Laboratory Notebook: Successive Replacements in a 72-Residue Minibinder

The target was a SUMF1/EgtB/PvdO family nonheme iron enzyme from Bacillota, possibly a single domain of it.

Target sequence: MERQTVEESDRKQRRDHIQEANGYRLPTEAEWEYAASGGQMSANYLYSGSNDANEVAWYWRNAGDQYLSGDWNWPAIENNHDRTQSVGSRKSNELGLYDMSGNVREWCWDWFEDTEYGSGLFRAVRGGGWMGDVVSSELTYRGKFEASGMGPDQGFRVVRNGD
Starting binder sequence: MEKLKSGDGTIQFIQLPNGLYILTLKLPPGLSFNFEEAEKEIKKLDEALSKKEFEFDILGIKVKNVEVFEDE

Folding the sequences together gives this model.
């Protein structure tokens, strides 16, 4: 089978320029949000699977030894040993997906256009991470991160077009 | 729904209602990847699964004896 035939084995799914890839890839923001919101099964939650961040998400208050109160404070967070938590240790969303709110921020393929700096520097990140607060873990929150950046709460998940 | 199961970890492979497949990997704590590194790891995964390899390294995890099964 020729290379081009394989790339077009599912022509119905070649509507997105990233769908020209022959397999597994980073999600677009739209794909990420569809999955996180529950898609057709959505209960219209604020976070992925709940209106209560503590049920579904690991964030700065709950990702360590004790639940932290007060204002965001790095020394307190560091001394609490906040960290990435095991995948699937909180409640899943309507589609059976875990950790789409909180734990690690997730790379999306999209460039994030920044009105101050323009495009070409930042990629979109979604879901929020354990270093952040609940606002960044809301389903619709759009984050950015330098493409060259790394962080203890930066990760990704993978998608593939359907048959 | 489908899962890929390996001896060193679980690769969960769920088809969403819109037809998209989404892959969840159980990663060692503390791993971080910039965007380019994430894309390189995904390319390694794509090549290994396309070749139906029984053993490969991905995301710092050695994957062996890949098995596909439904999650229900």
């Amino acid at each position: 089978m020729e290379r081009q035939t394989v790339e077009e084995s599912d022509r119905k799914q070649r509507r997105d320029h990233i769908q020209e890839a022959n397999g597994y890839r980073l999600p677009t923001e739209a794909e990420w949000e569809y999955a996180a919101s529950g898609g057709q099964m959505s209960a219209n939650y604020l976070y992925s699977g709940s209106n209560d961040a503590n049920e579904v998400a690991w964030y700065w208050r709950n990702a360590g030894d004790q639940y932290l109160s007060g204002d965001w404070n790095w020394p307190a967070i560091e001394n609490n040993h906040d960290r990435t938590q095991s995948v699937g240790s909180r409640k899943s969303n309507e589609l059976g997906l875990y950790d789409m709110s909180g734990n690690v921020r997730e790379w999306c393929w999209d460039w994030f256009e920044d009105t101050e700096y323009g495009s070409g520097l930042f990629r979109a990140v979604r879901g929020g991470g354990w270093m952040g607060d609940v606002v960044s873990s809301e389903l619709t929150y759009r984050g950015k991160f330098e493409a060259s950046g790394m962080g203890p709460d930066q990760g990704f998940r993978v998608v593939r077009n359907g048959d | 729904m489908e899962k890929l199961k390996s001896g060193d970890g679980t690769i969960q492979f769920i088809q969403l209602p819109n037809g998209l497949y989404i892959l969840t990997l159980k990663l060692p704590p503390g791993l971080s990847f910039n965007f380019e590194e994430a894309e390189k790891e995904i390319k390694k995964l794509d090549e290994a699964l396309s070749k139906k390899e029984f053993e490969f390294d991905i995301l710092g995890i050695k994957v062996k004896n890949v098995e596909v099964f439904e999650d229900e």

Structures and binding outcomes alike were computed, never measured, and are best taken as reasonable estimates.

Trial 1. The replacements were I14L and A38Y. In the binder, I14 (strand 2) lightly touched the target's L95, G96 and L97, and A38 (helix 1) rested on the target's F156. Following I14L and A38Y, this binder was predicted to bind the target less tightly, so the starting design remained the running best. L14 settled against L97. Y38 reached the target's W107, G155 and F156 and hydrogen-bonded to the backbone of Q154, but the binder's F33 lost its contact with F156. The larger tyrosine may have crowded that neighbor.

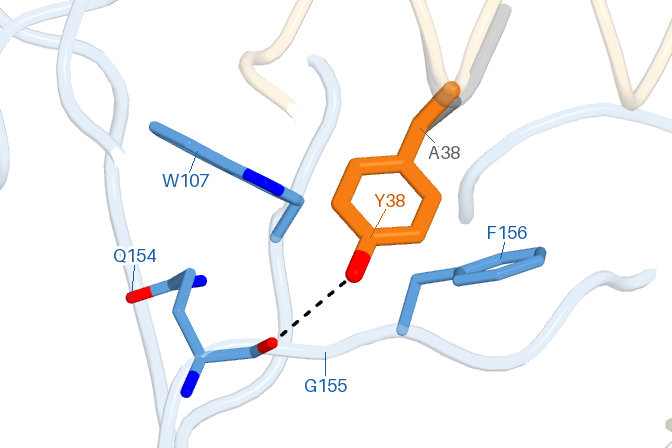
A38Y with the target's W107, Q154, G155 and F156: old side chain gray, new one orange, target residues blue. Only one of the repeated predictions is pictured each time, with dashes for its possible hydrogen bonds; some don't hold up in repeat predictions, and the text doesn't count them.

Trial 2. The replacements were I22V and L23F, neighbors in binder strand 3. I22 lay against the target's L97, R157 and V159; L23 touched V158 and paired with it backbone to backbone. In simulations of the complex, the I22V, L23F variant bound about as favorably as the running best, which was kept. V22 gave up V159 but held L97 and R157, while F23 added target Y24 and kept the V158 pairing. All four side chains are hydrophobic, which probably explains the small effect.

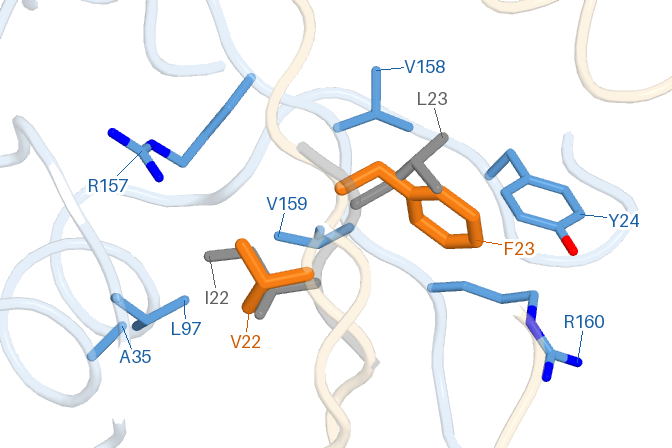
I22V and L23F near the target's Y24, L97, R157, V158 and V159.

Trial 3. The replacements were F13Y in strand 2 and L49W in helix 1. Both original binder residues sat against the target's Y24. The F13Y, L49W variant showed essentially unchanged predicted binding, and the running best stayed as it was. Y13 kept Y24 and gained hydrogen bonds to the target's Y24 and R160; W49 still touched Y24. The new polar contacts brought no visible benefit, and the contacts do not say why.

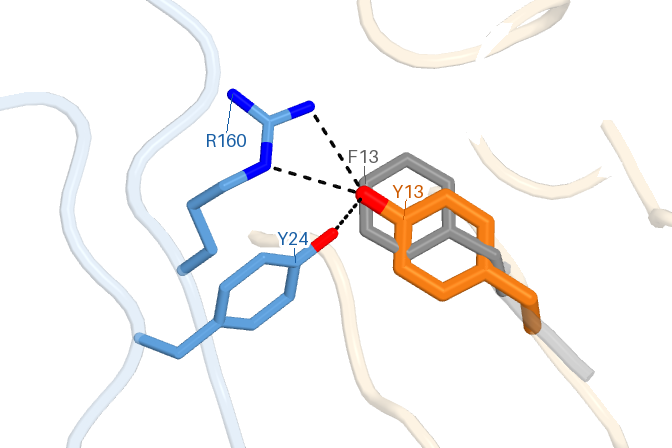
F13Y beside the target's Y24 and R160.

Trial 4. The replacements were E39A and L45N, both in helix 1. E39 only grazed the target's L26 and W109, and L45 only grazed V158. In terms of binding the target, E39A with L45N presumably left the binder on par with the running best, which was retained. A39 made the same faint contacts and N45 made no lasting one. With so little contact at stake, a small effect is unsurprising.

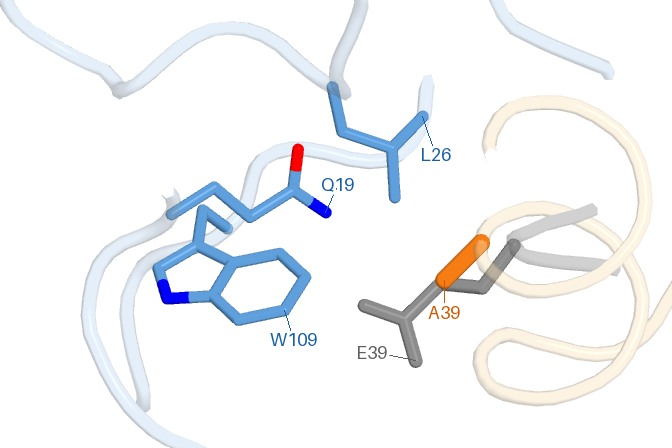
E39A near the target's L26 and W109.

Trial 5. The replacements were F13E in strand 2 and L20M in strand 3. F13 lay against the target's Y24, and L20 covered E31 and V159. Predicted binding to the target under F13E and L20M was improved, and both were carried forward into a new running best. E13 still touched Y24, hydrogen-bonded to it and formed a salt bridge with the target's R160; M20 kept L20's contacts. The opposite charges at E13 and R160 may have helped, though the pair was never separated.

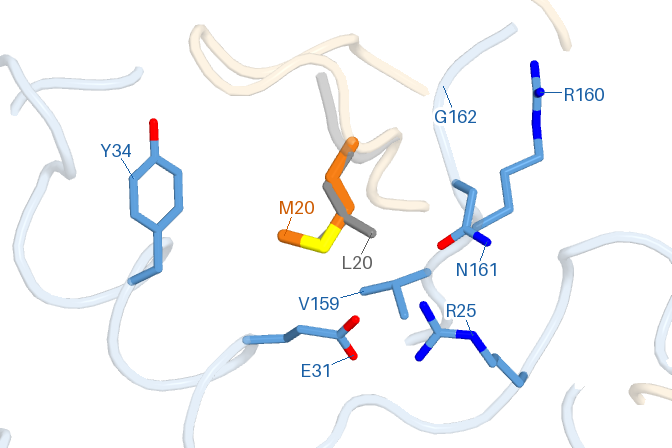
L20M with the target's E31, Y34 and V159.

Trial 6. The replacements were E13W in strand 2 and F35D at the start of helix 1. E13 held the target's Y24 and its salt bridge to R160. F35 touched the target's L26, W107, W109, R123 and A147, with a backbone pairing to A147. Together, E13W and F35D were likely, relative to the running best, strongly detrimental to binding the target in the model; neither was kept. W13 retained only a hydrogen bond to Y24. D35 gained a salt bridge with R123 but lost L26 and W109, so the charge probably did not repay the lost hydrophobic cover.

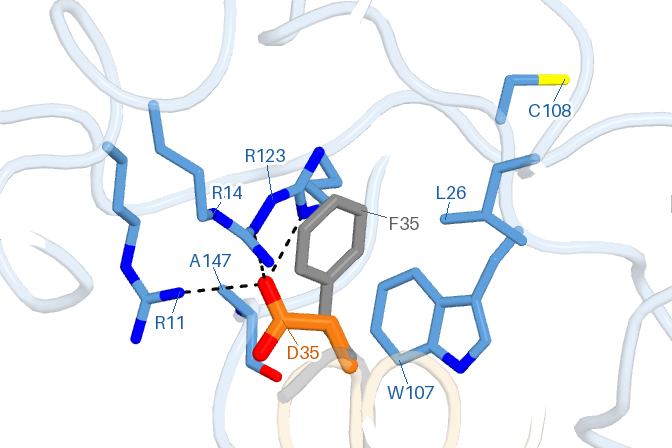
F35D with the target's L26, W107, R123 and A147.

Trial 7. The replacements were F33W, in the loop before helix 1, and F35E. F33 rested on the target's F156; F35 held the same five target residues as before. Following F33W and F35E, this binder was predicted to bind the target much less tightly, and the running best was unchanged. W33 kept F156 and added a backbone hydrogen bond to W107. E35 formed a salt bridge with R123 but lost L26, W107 and W109, again a likely poor exchange of hydrophobic surface for charge.

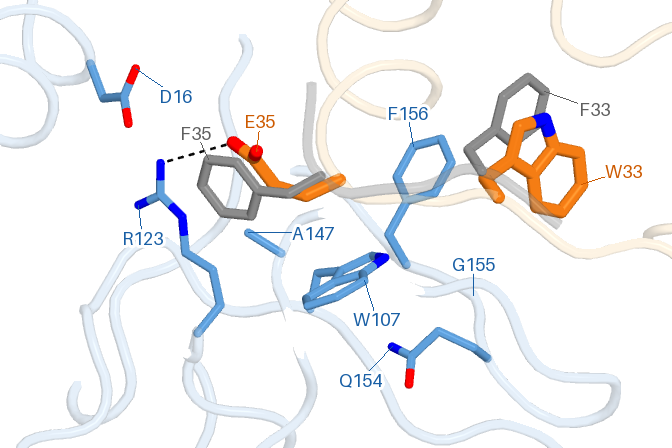
F33W and F35E near the target's W107, R123, A147 and F156.

Trial 8. The replacements were L16H in strand 2 and L45F in helix 1. L16 sat against the target's Y34, A35 and L95; L45 had no lasting target contact. In simulations of the complex, the L16H, L45F variant bound far less favorably than the running best, so neither was carried forward. H16 lost A35, and F45 picked up Y24. Nearby, P17 lost L95 and N18 lost its backbone hydrogen bond to Y34. Histidine is more polar than leucine and probably suits this greasy spot less well.

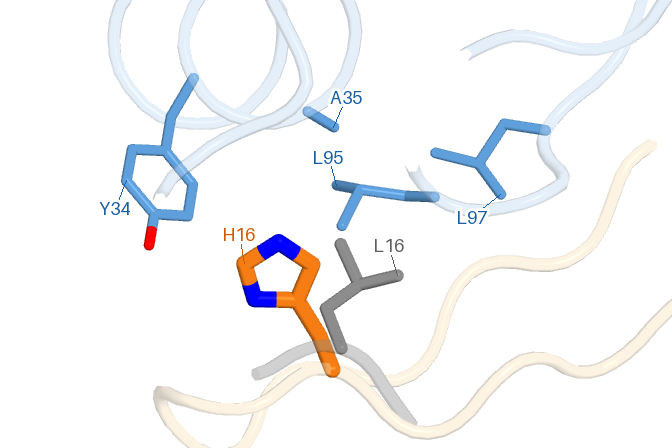
L16H with the target's Y34, A35 and L95.

Trial 9. The replacements were F33H in the loop before helix 1 and L45K within that helix. F33 touched the target's F156, while L45 made no lasting contact. The F33H, L45K variant showed much poorer predicted binding, and the running best stood. H33 still touched F156 and gained a backbone hydrogen bond to W107; K45 reached nothing steadily. The listed contacts do not account for so large a loss, though histidine's lower hydrophobicity may contribute.

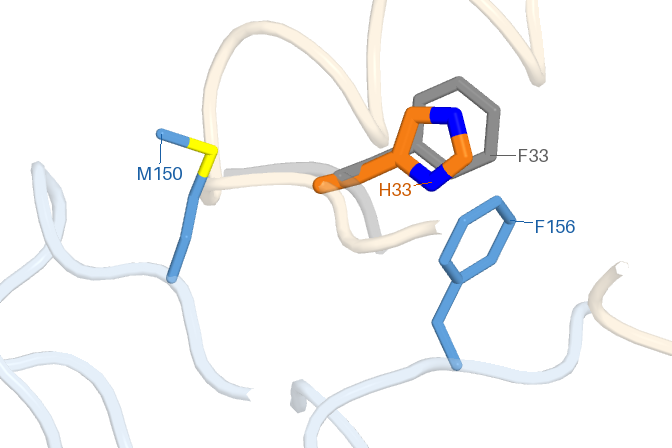
F33H beside the target's M150 and F156.

Trial 10. The replacements were L16M in strand 2 and L45Y in helix 1. L16 covered the target's Y34, A35 and L95; L45 again lacked a lasting contact. In terms of binding the target, L16M with L45Y presumably made the binder inferior to the running best, which was kept. M16 preserved all three contacts and Y45 gained Y24, while E13 no longer lay against Y24, where Y45 now sat. These contacts do not settle which replacement was responsible.

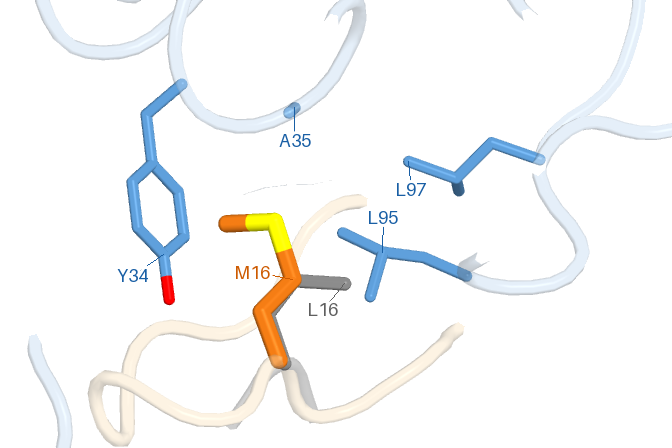
L16M with the target's Y34, A35 and L95.

Trial 11. The replacements were S32M, in the loop before helix 1, and L59F, in a later loop. S32 only brushed the target's M150 and G151, and L59 lay on F156. Predicted binding to the target under S32M and L59F was improved, and both joined the running best. M32 settled firmly against M150, G151 and P152; F59 still lay on F156. Methionine's larger hydrophobic side chain plausibly covers this target loop better than serine, but F59's share is unknown.

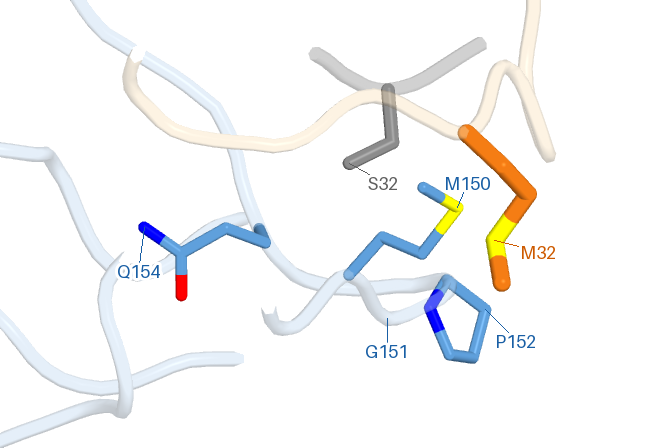
S32M with the target's M150, G151 and P152.

Trial 12. The replacements were A38E and I42L, both in helix 1. A38 rested on the target's F156, and I42 filled a site lined by Y24, R25, L26, F156 and V158. Together, A38E and I42L were likely, relative to the running best, strongly detrimental to binding the target in the model, and were dropped. E38 still touched F156, but L42 lost Y24 and F156, and the binder's F33 lost G155 and F156. A charged side chain beside aromatic F156 may be costly; the pair leaves this unproven.

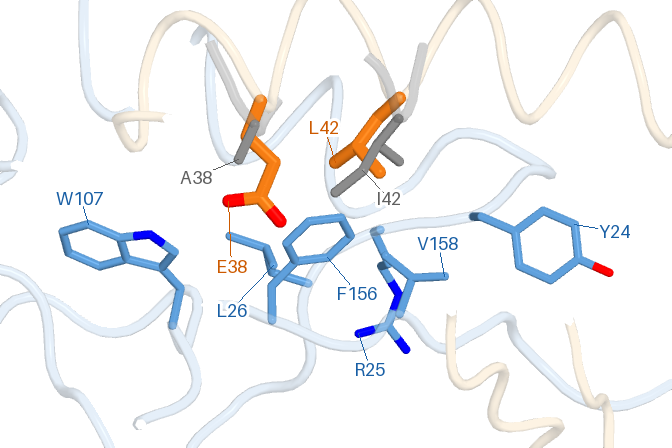
A38E and I42L near the target's Y24, R25, L26, F156 and V158.

Trial 13. The replacements were P29S and N34W, both in the loop before helix 1. P29 grazed the target's T84, and N34 sat against S148. Following P29S and N34W, this binder was predicted to bind the target less tightly, and the running best was kept. S29 grazed R83 and T84, and W34 touched M150 as well as S148. More contact did not bring a better prediction; tryptophan's bulk may be awkward here, but the contacts do not show it.

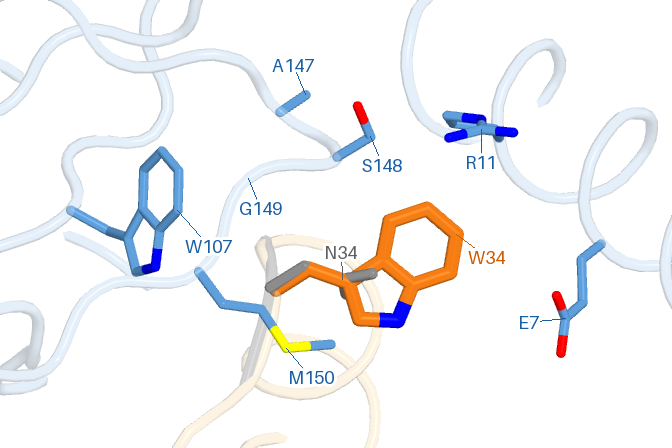
N34W with the target's S148, G149 and M150.

Trial 14. The replacements were K26D, in a loop, and I42D, in helix 1. K26 lay along the target's V87; I42 held Y24, R25, L26, F156 and V158. In simulations of the complex, the K26D, I42D variant bound far less favorably than the running best, so both were rejected. D26 kept V87, but D42 touched nothing steadily, and the whole binder settled differently on the target. A charged aspartate is probably a poor substitute for isoleucine in this mostly hydrophobic site.

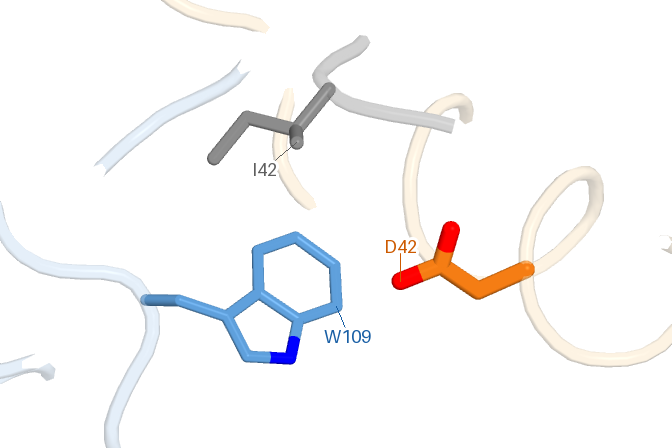
I42D near the target's W109, with the old binder laid onto the new pose.

Trial 15. The replacements were I14R in strand 2 and L45I in helix 1. I14 touched the target's L97, and L45 touched Y24. The I14R, L45I variant showed about the same predicted binding as the running best, which was retained. R14 moved to G96, and I45 only grazed V158. Each original residue had a single target contact, so there was probably little to lose.

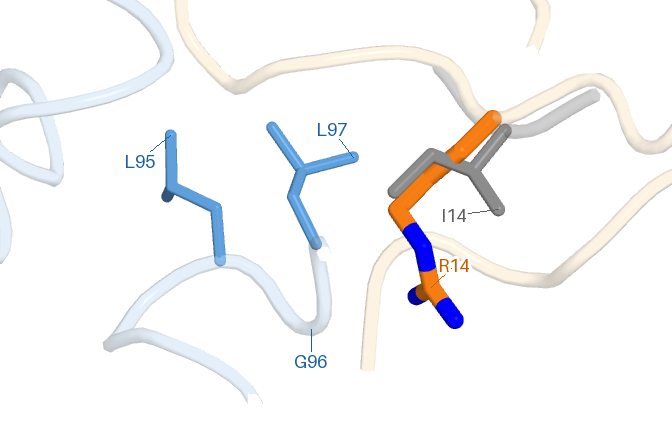
I14R with the target's L95, G96 and L97.

Trial 16. The replacements were N18K, in the loop after strand 2, and F35W in helix 1. N18 touched the target's Y34 and hydrogen-bonded to it through its own backbone; F35 held L26, W107, W109, R123 and A147. In terms of binding the target, N18K with F35W presumably made the binder far inferior to the running best, and neither was kept. K18 lost the backbone hydrogen bond. W35 kept every F35 contact and added a hydrogen bond to the backbone of C108. Tryptophan may simply be too large here, but N18K clouds the reading.

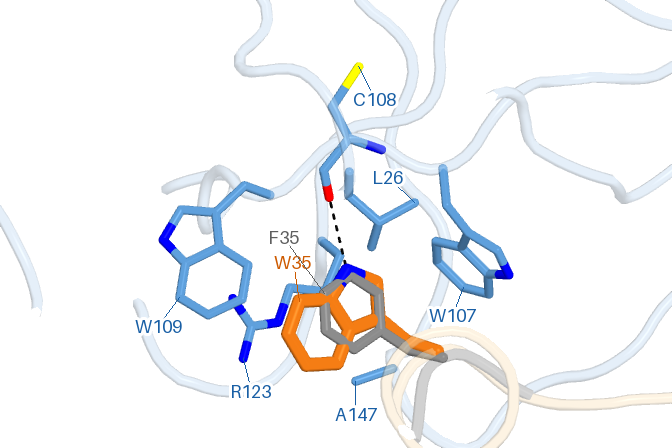
F35W with the target's L26, W107, C108, W109, R123 and A147.

Trial 17. The replacements were P17V, in the loop after strand 2, and F35N in helix 1. P17 sat on the target's L95, and F35 held its usual five residues. Predicted binding to the target under P17V and F35N was impaired, and the running best was left in place. V17 moved to Q40, and the neighboring N18 lost its backbone hydrogen bond to Y34. N35 hydrogen-bonded to R123 but gave up L26 and W109, a likely loss of hydrophobic cover.

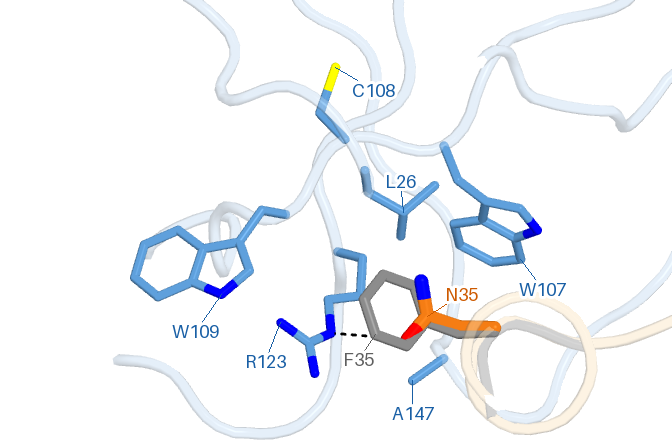
F35N with the target's L26, W107, W109, R123 and A147.

The overall best was therefore the design from trial 11, carrying F13E, L20M, S32M and L59F. It was predicted to bind far better than the starting design.

Final binder sequence: MEKLKSGDGTIQEIQLPNGMYILTLKLPPGLMFNFEEAEKEIKKLDEALSKKEFEFDIFGIKVKNVEVFEDE

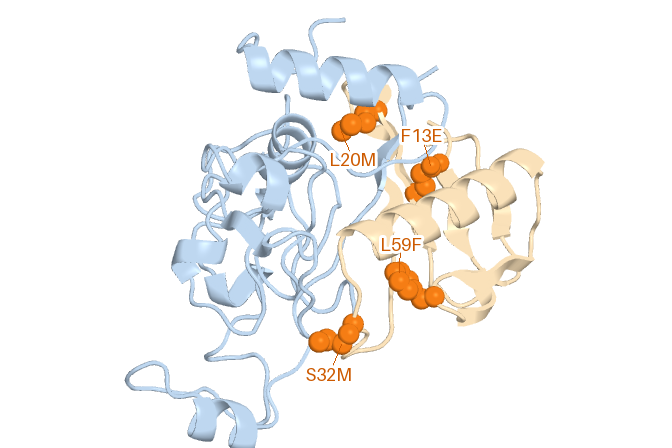
The whole final complex, target pale blue and binder pale orange, with side chains that differ from the start as orange spheres.

What the predictions favor is a binder that covers the target's hydrophobic surface and adds charge selectively. At position 35, phenylalanine is favored against L26, W107 and W109: aspartate, glutamate, asparagine and tryptophan all accompanied losses, though always with a second replacement. Position 42 seems to want isoleucine, and position 16 leucine, with the same caution. Phenylalanine at 33 and a small alanine at 38 are the safer choices around F156; replacements at either accompanied poorer predictions.

Position 13 is where charge looks useful, with glutamate facing R160. Position 32 appears to welcome methionine against M150, G151 and P152. Methionine at 20 and phenylalanine at 59 came along with those gains, their own shares unresolved. Positions 14, 22, 23, 39 and 49 tolerated at least one change in the pairs tried, and so did 45, although other changes there accompanied losses. The things to avoid are polar or charged side chains at 35 and 42, and the assumption that an extra contact or hydrogen bond means better binding: several variants gained one and were still predicted to be worse.